# Interface substitutions in a nanobody against a VOC domain-containing protein

A valine set among the acidic side chains of a helix was the most distinctive residue of the site on the target, a VOC domain-containing protein. Beside it lay a loop bearing prolines and tyrosines. All structures described here were computational models of the target–binder complex, and the binding outcomes were predicted from them rather than measured.

Target sequence: MPGIHHLELWVRDAGAAEPAWSWLLGRLGFVLDQVWPEGRSWSCGGAYLTLTESPNLSGDTHDRRRPGLNHVAFHGGTPDDVDVLMVEATEHGWTPLYADRYPRAGGPAHYAGWLEDVDGFKVEVVASGGAR

Starting nanobody (VHH) sequence: QVQLVETGGGLVQAGGSLRLSCAASGNISSIFIMGWFRQAPGKQRELVAAITVNGITVYADSVKGRFTISRDNTKGSVYLQMNSLKPEDTAVYYCAADVIRGTGKVTRYWGRGTQVTVSS

Residues were numbered sequentially along each chain, not by an antibody scheme. The valine, target V87, initially lay against binder L47 and A50, while binder W110 met target E91. A script chose the substitutions, and each mutant was compared with the parent sequence, meaning the best design up to that point.

## 1. F32→L/I56→Y

Binder F32 in CDR1, which rested on target A99, became leucine, and I56 in CDR2, which met target P103, became tyrosine. For F32→L/I56→Y, predicted binding to the target was much lower.

The mutant could not be placed reliably on the target and was discarded. The lost ring at position 32 or the added bulk at 56 could have been responsible, but their effects were not separated.

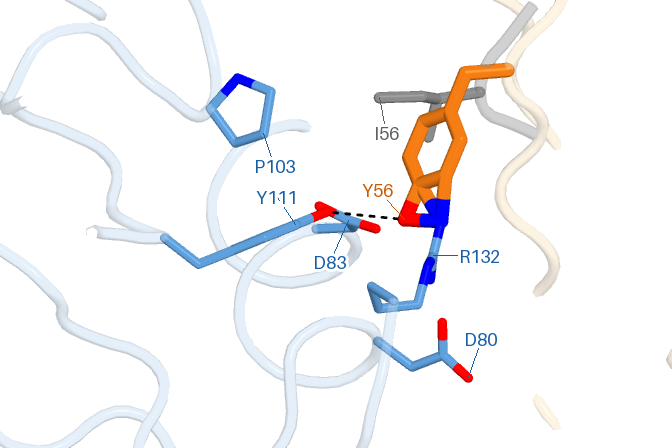
I56→Y near target D83, P103 and Y111, with the old side chain gray, the new one orange and target residues blue. The close-ups each come from a single predicted structure, whose polar contacts are dashed; the text follows the consensus of the predictions, so the two can differ.

## 2. F32→W/V106→T

This mutant enlarged binder F32, next to target A99, and gave a hydroxyl to V106 in CDR3, which lay against target P96. When F32→W/V106→T was introduced into the parent sequence, modelled binding improved.

W32 covered target P96, A99 and Y102 and hydrogen-bonded to the A99 backbone. T106 only grazed the loop, while binder K105 gained contact with target T95. The indole's broad face and NH donor offered a plausible explanation, although neither substitution was tested alone. Both were carried forward.

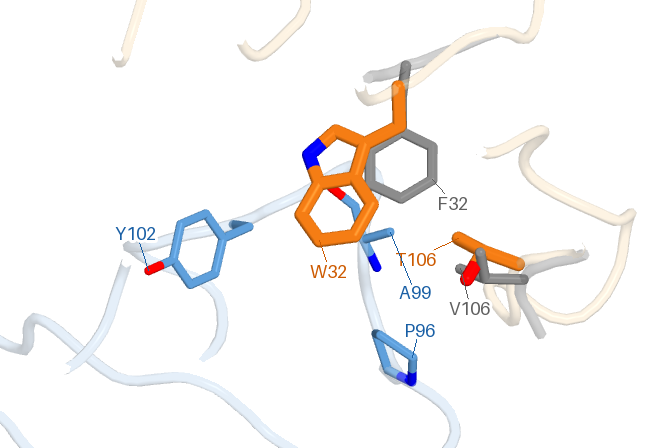
F32→W/V106→T with target P96, A99 and Y102.

## 3. V58→E/I100→T

V58→E/I100→T was evaluated next. Binder V58 in CDR2 had contacted target D83, V84 and V87, and I100 in CDR3 had contacted target A99 and D100. This binder was predicted to bind far more weakly than the parent sequence.

No dependable arrangement of the complex emerged, and the pair was dropped. A carboxylate beside target D83 and the helix valines was probably costly, though the change at position 100 may also have contributed.

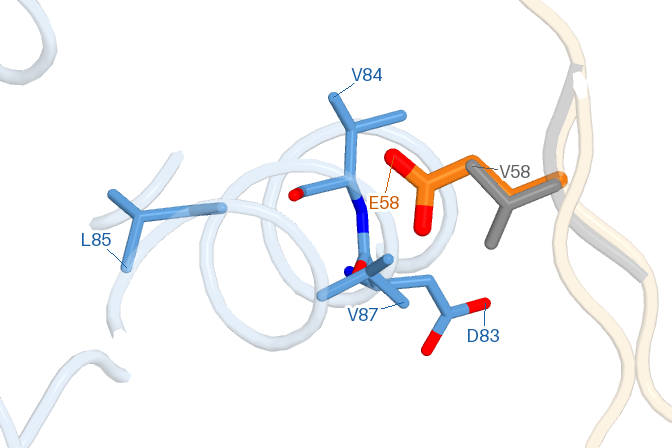
V58→E laid onto the earlier design's pose, with target D83, V84 and V87.

## 4. V58→T

Binder V58, seated against target D83, V84 and V87, was exchanged for the similarly shaped threonine. For V58→T, the computed verdict on binding was strongly unfavorable.

T58 kept only the contact with target V84. Because a hydroxyl replaced a methyl group with little change in size, the result suggested a need for nonpolar surface here. Valine was retained.

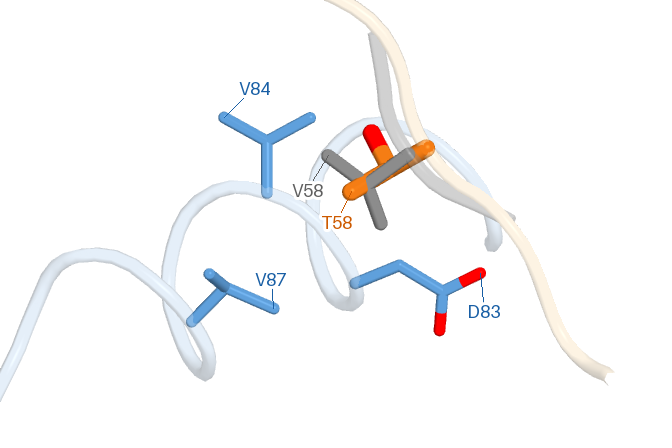
V58→T with target D83, V84 and V87.

## 5. R108→N

Asparagine replaced binder R108 in CDR3, which had hydrogen-bonded to the backbone of target V87, lain along T90 and formed a salt bridge with E91. The predicted grip of the R108→N mutant on the target loosened greatly.

N108 preserved only the contact with target T90, and a new contact between binder F37 and target E91 did not compensate. The short, neutral amide presumably lacked the necessary reach and charge, and arginine stayed.

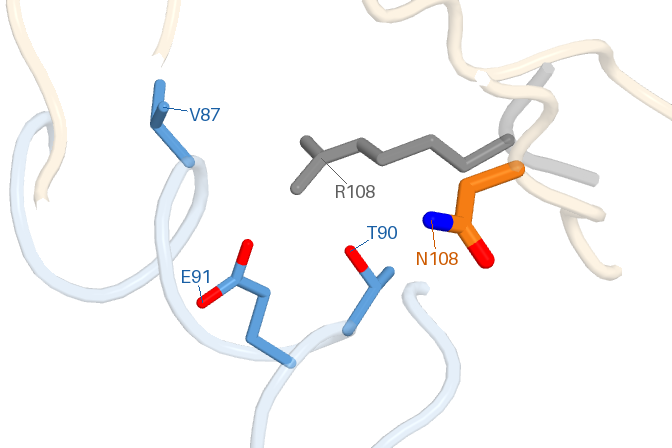
R108→N with target V87, T90 and E91.

## 6. G104→R

Binder G104 in CDR3, which only skimmed target residues P96 to A99, became arginine. For G104→R, predicted binding to the target was essentially steady.

R104 contacted target E116, V118 and G120 and formed a salt bridge with E116. These additions brought no evident benefit, perhaps because ordering and desolvating a long side chain offset them. The parent sequence kept glycine.

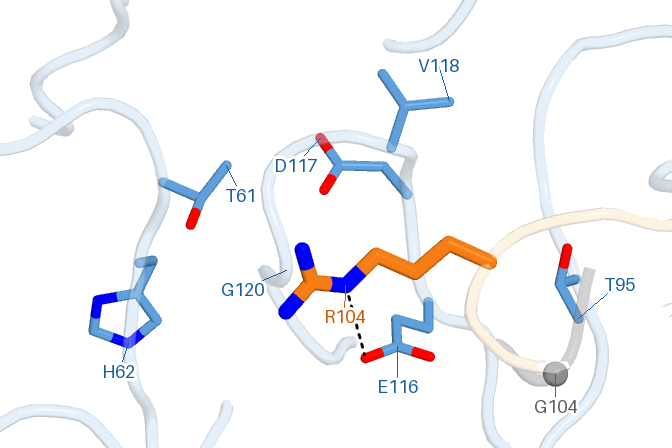
G104→R with the old binder laid onto the new pose, near target E116, V118 and G120.

## 7. I56→T

Binder I56, the CDR2 neighbour of target P103, was made smaller and more polar. When I56→T was introduced into the parent sequence, computed binding declined sharply.

T56 lay against target D83 instead. The loss of hydrophobic surface was a likely cause, and the earlier tyrosine-containing pair gave no sign that bulk alone would serve. Isoleucine remained.

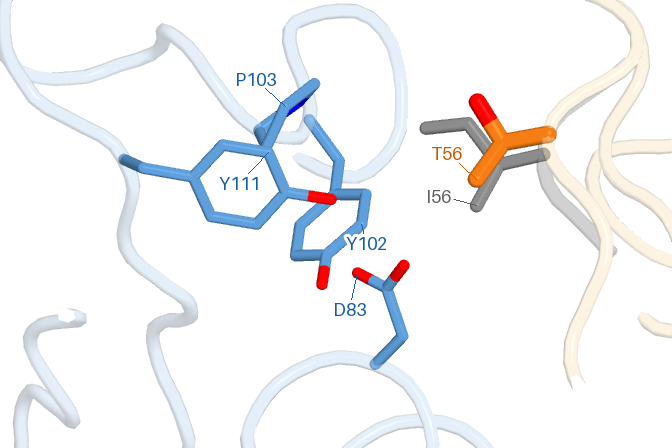
I56→T with target D83, Y102, P103 and Y111.

## 8. R108→G

Evaluating R108→G meant removing the binder side chain that engaged target V87, T90 and E91. This binder was expected to bind much more weakly than the parent sequence.

The model gave no trustworthy placement, and the mutant was set aside. Glycine could supply none of arginine's side-chain interactions and may also have made CDR3 more flexible.

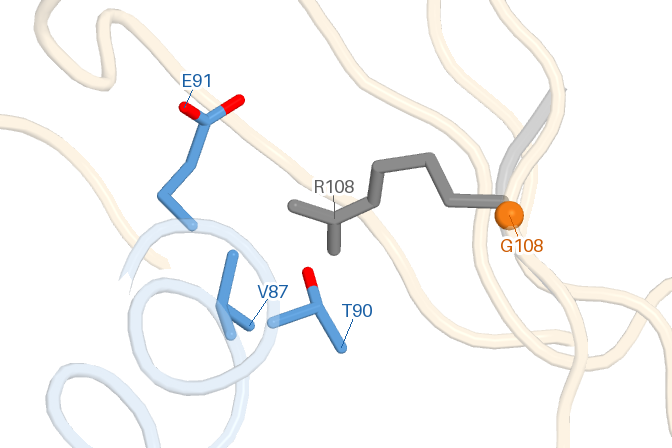
R108→G beside target V87, T90 and E91.

## 9. V58→A

Binder V58 was trimmed to alanine where it met target D83, V84 and V87. The predicted binding verdict on V58→A was highly unfavorable.

The binder's position became uncertain, and valine was again kept. Together with the threonine result, this implied that the position needed both nonpolar character and enough volume to reach the helix.

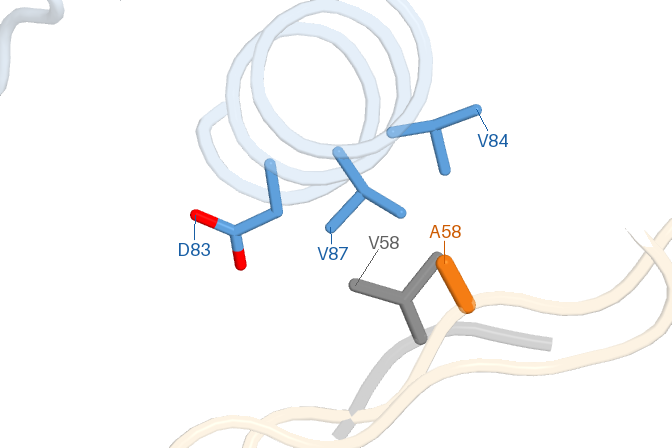
V58→A beside target D83, V84 and V87.

## 10. R108→H

Histidine took the place of binder R108, the partner of target V87, T90 and E91. The modelled grip of the R108→H mutant loosened, though less severely than with asparagine or glycine.

The binder shifted, with H108 touching target T90 and E91 and hydrogen-bonding to the T90 backbone. Binder I33 reached target V87, and binder N54 and D98 gained hydrogen bonds to the target's Y102 backbone and T90, respectively. However, binder W32 lost its hydrogen bond, L47 left target E88, and I100 left target A99. The rearrangement apparently repaid only part of the cost of losing arginine, and histidine was not adopted.

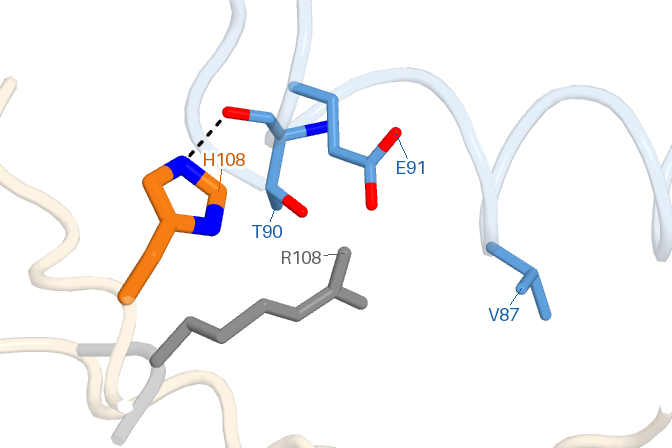
R108→H near target V87, T90 and E91.

## 11. R108→I

A branched hydrocarbon replaced binder R108, which had paired with target E91 while contacting V87 and T90. For R108→I, computed binding to the target was far lower.

No well-defined complex resulted, and the parent sequence stood. Isoleucine could form neither a salt bridge nor a side-chain hydrogen bond, suggesting that nonpolar bulk was insufficient here.

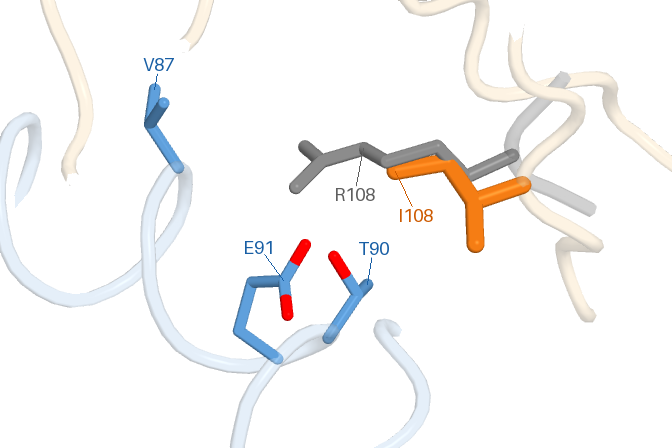
R108→I with target V87, T90 and E91.

## 12. S29→F

Binder S29 in CDR1, which had no persistent contact with the target, became phenylalanine. When S29→F was introduced into the parent sequence, predicted binding improved.

F29 likewise made no lasting contact, although binder I33 now rested on target V87. The contacts did not directly explain the gain, and a change in CDR1 conformation was only a possibility. F29 was carried forward.

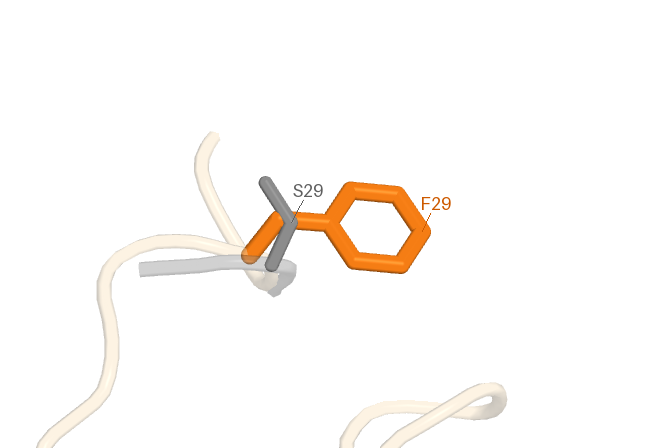
S29→F, with no target residue close enough to be drawn.

## 13. T52→L

T52→L was evaluated in binder CDR2, where threonine had not consistently reached the target. This binder was predicted to bind more strongly than the parent sequence.

L52 settled against target Y102. The longer, nonpolar side chain probably closed a gap beside that aromatic residue, and the substitution joined the parent sequence.

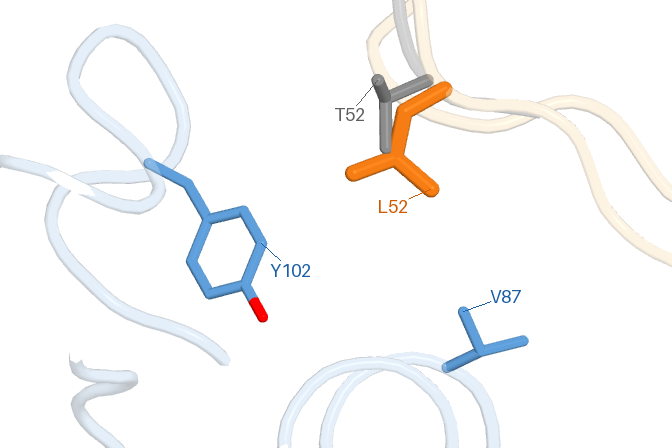
T52→L with target V87 and Y102.

## 14. L52→Y

The newly installed binder L52, in contact with target Y102, was changed to tyrosine. For L52→Y, the modelled verdict on binding was favorable.

Y52 still met target Y102, extended to D83 and V87, and hydrogen-bonded to the D83 backbone. Its ring appeared to bridge helix and loop, with the hydroxyl providing a polar anchor. Tyrosine was carried forward.

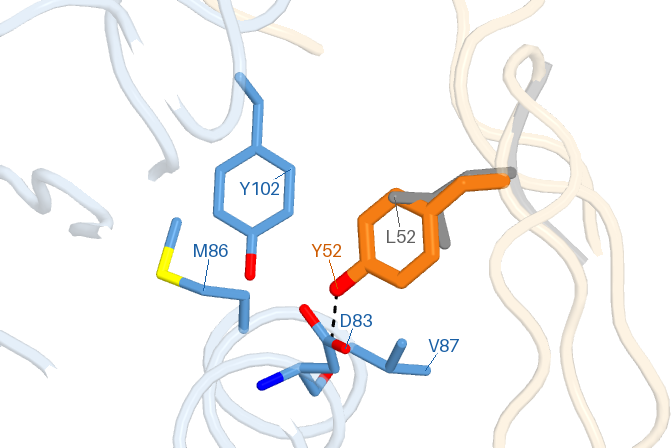
L52→Y with target D83, M86, V87 and Y102.

## 15. K105→S

Serine replaced binder K105 in CDR3, which had lain across target T95 and L97 and formed a salt bridge with E116. The predicted grip of the K105→S mutant neither tightened nor loosened appreciably.

S105 merely brushed target T95, P96 and L97. As at position 104, a salt bridge to target E116 seemed to add little, possibly because water competed for the charges. Lysine was retained.

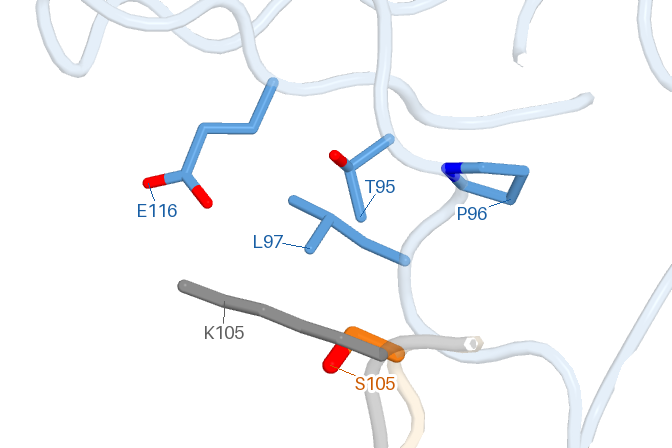
K105→S with target T95, P96, L97 and E116.

## 16. R108→L

Binder R108, still engaging target V87, T90 and E91, became leucine. For R108→L, expected binding to the target was much lower.

L108 touched only target T90, and binder G104 lost a backbone hydrogen bond to target Y98. Binder R45 formed a salt bridge with target E91 without rescuing the mutant, which suggested that the geometry of R108 mattered alongside its charge. The substitution was discarded.

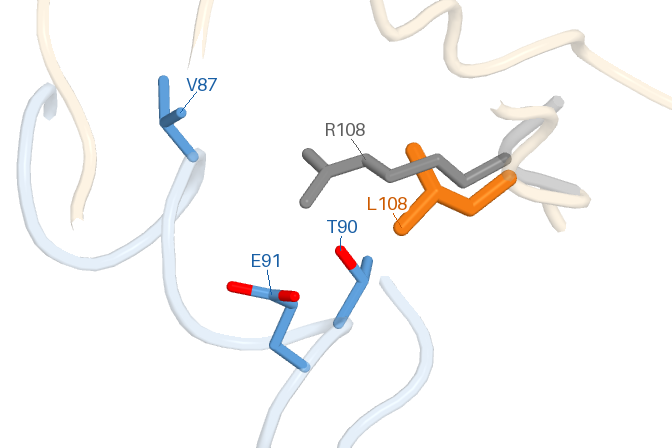
R108→L beside target V87, T90 and E91.

## 17. W32→Y

Tyrosine replaced binder W32, which had spanned target P96, A99 and Y102 and hydrogen-bonded to the A99 backbone. When W32→Y was introduced into the parent sequence, modelled binding declined.

Y32 reached only target A99. Binder I33 lost its packing against target V87, as did Y52 against target D83, although binder N54 gained a hydrogen bond to the target Y102 backbone. The smaller ring probably could not reproduce the indole's coverage and hydrogen bond, and tryptophan stayed.

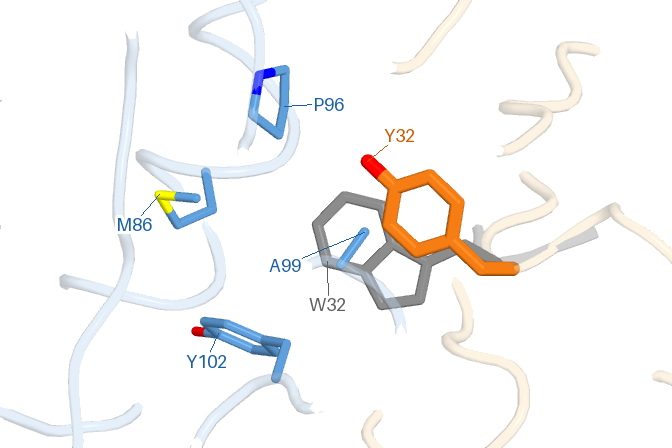
W32→Y with target M86, P96, A99 and Y102.

## The resulting design and the preferences of the site

The best design carried S29→F/F32→W/T52→Y/V106→T. It was predicted to bind far better than the starting nanobody, with a confidently modelled interface.

Final sequence: QVQLVETGGGLVQAGGSLRLSCAASGNIFSIWIMGWFRQAPGKQRELVAAIYVNGITVYADSVKGRFTISRDNTKGSVYLQMNSLKPEDTAVYYCAADVIRGTGKTTRYWGRGTQVTVSS

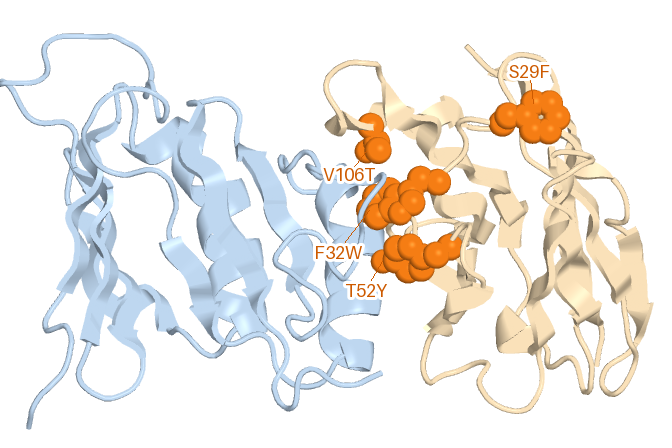
The whole final complex, with the target pale blue, the binder pale orange and side chains differing from the start as orange spheres.

Along the target helix, the predictions favored arginine at binder position 108, joining the target's V87 backbone, T90 and E91. They also favored branched, nonpolar side chains at binder 56 and 58, which finally lay against target D83, with V58 also meeting V84. Large aromatics able to hydrogen-bond to the target backbone were preferred at binder 32 and 52: tryptophan against the loop at A99, and tyrosine between D83, V87 and Y102. Phenylalanine at binder 29 helped for reasons that remained unclear.

Binder I33, L47, A50, I100, W110 and the G104 backbone also lined the interface, though their contributions were not isolated. Salt bridges to target E116 appeared dispensable. The predictions argued against replacing binder R108, making I56 or V58 smaller or more polar, and reducing W32 to tyrosine.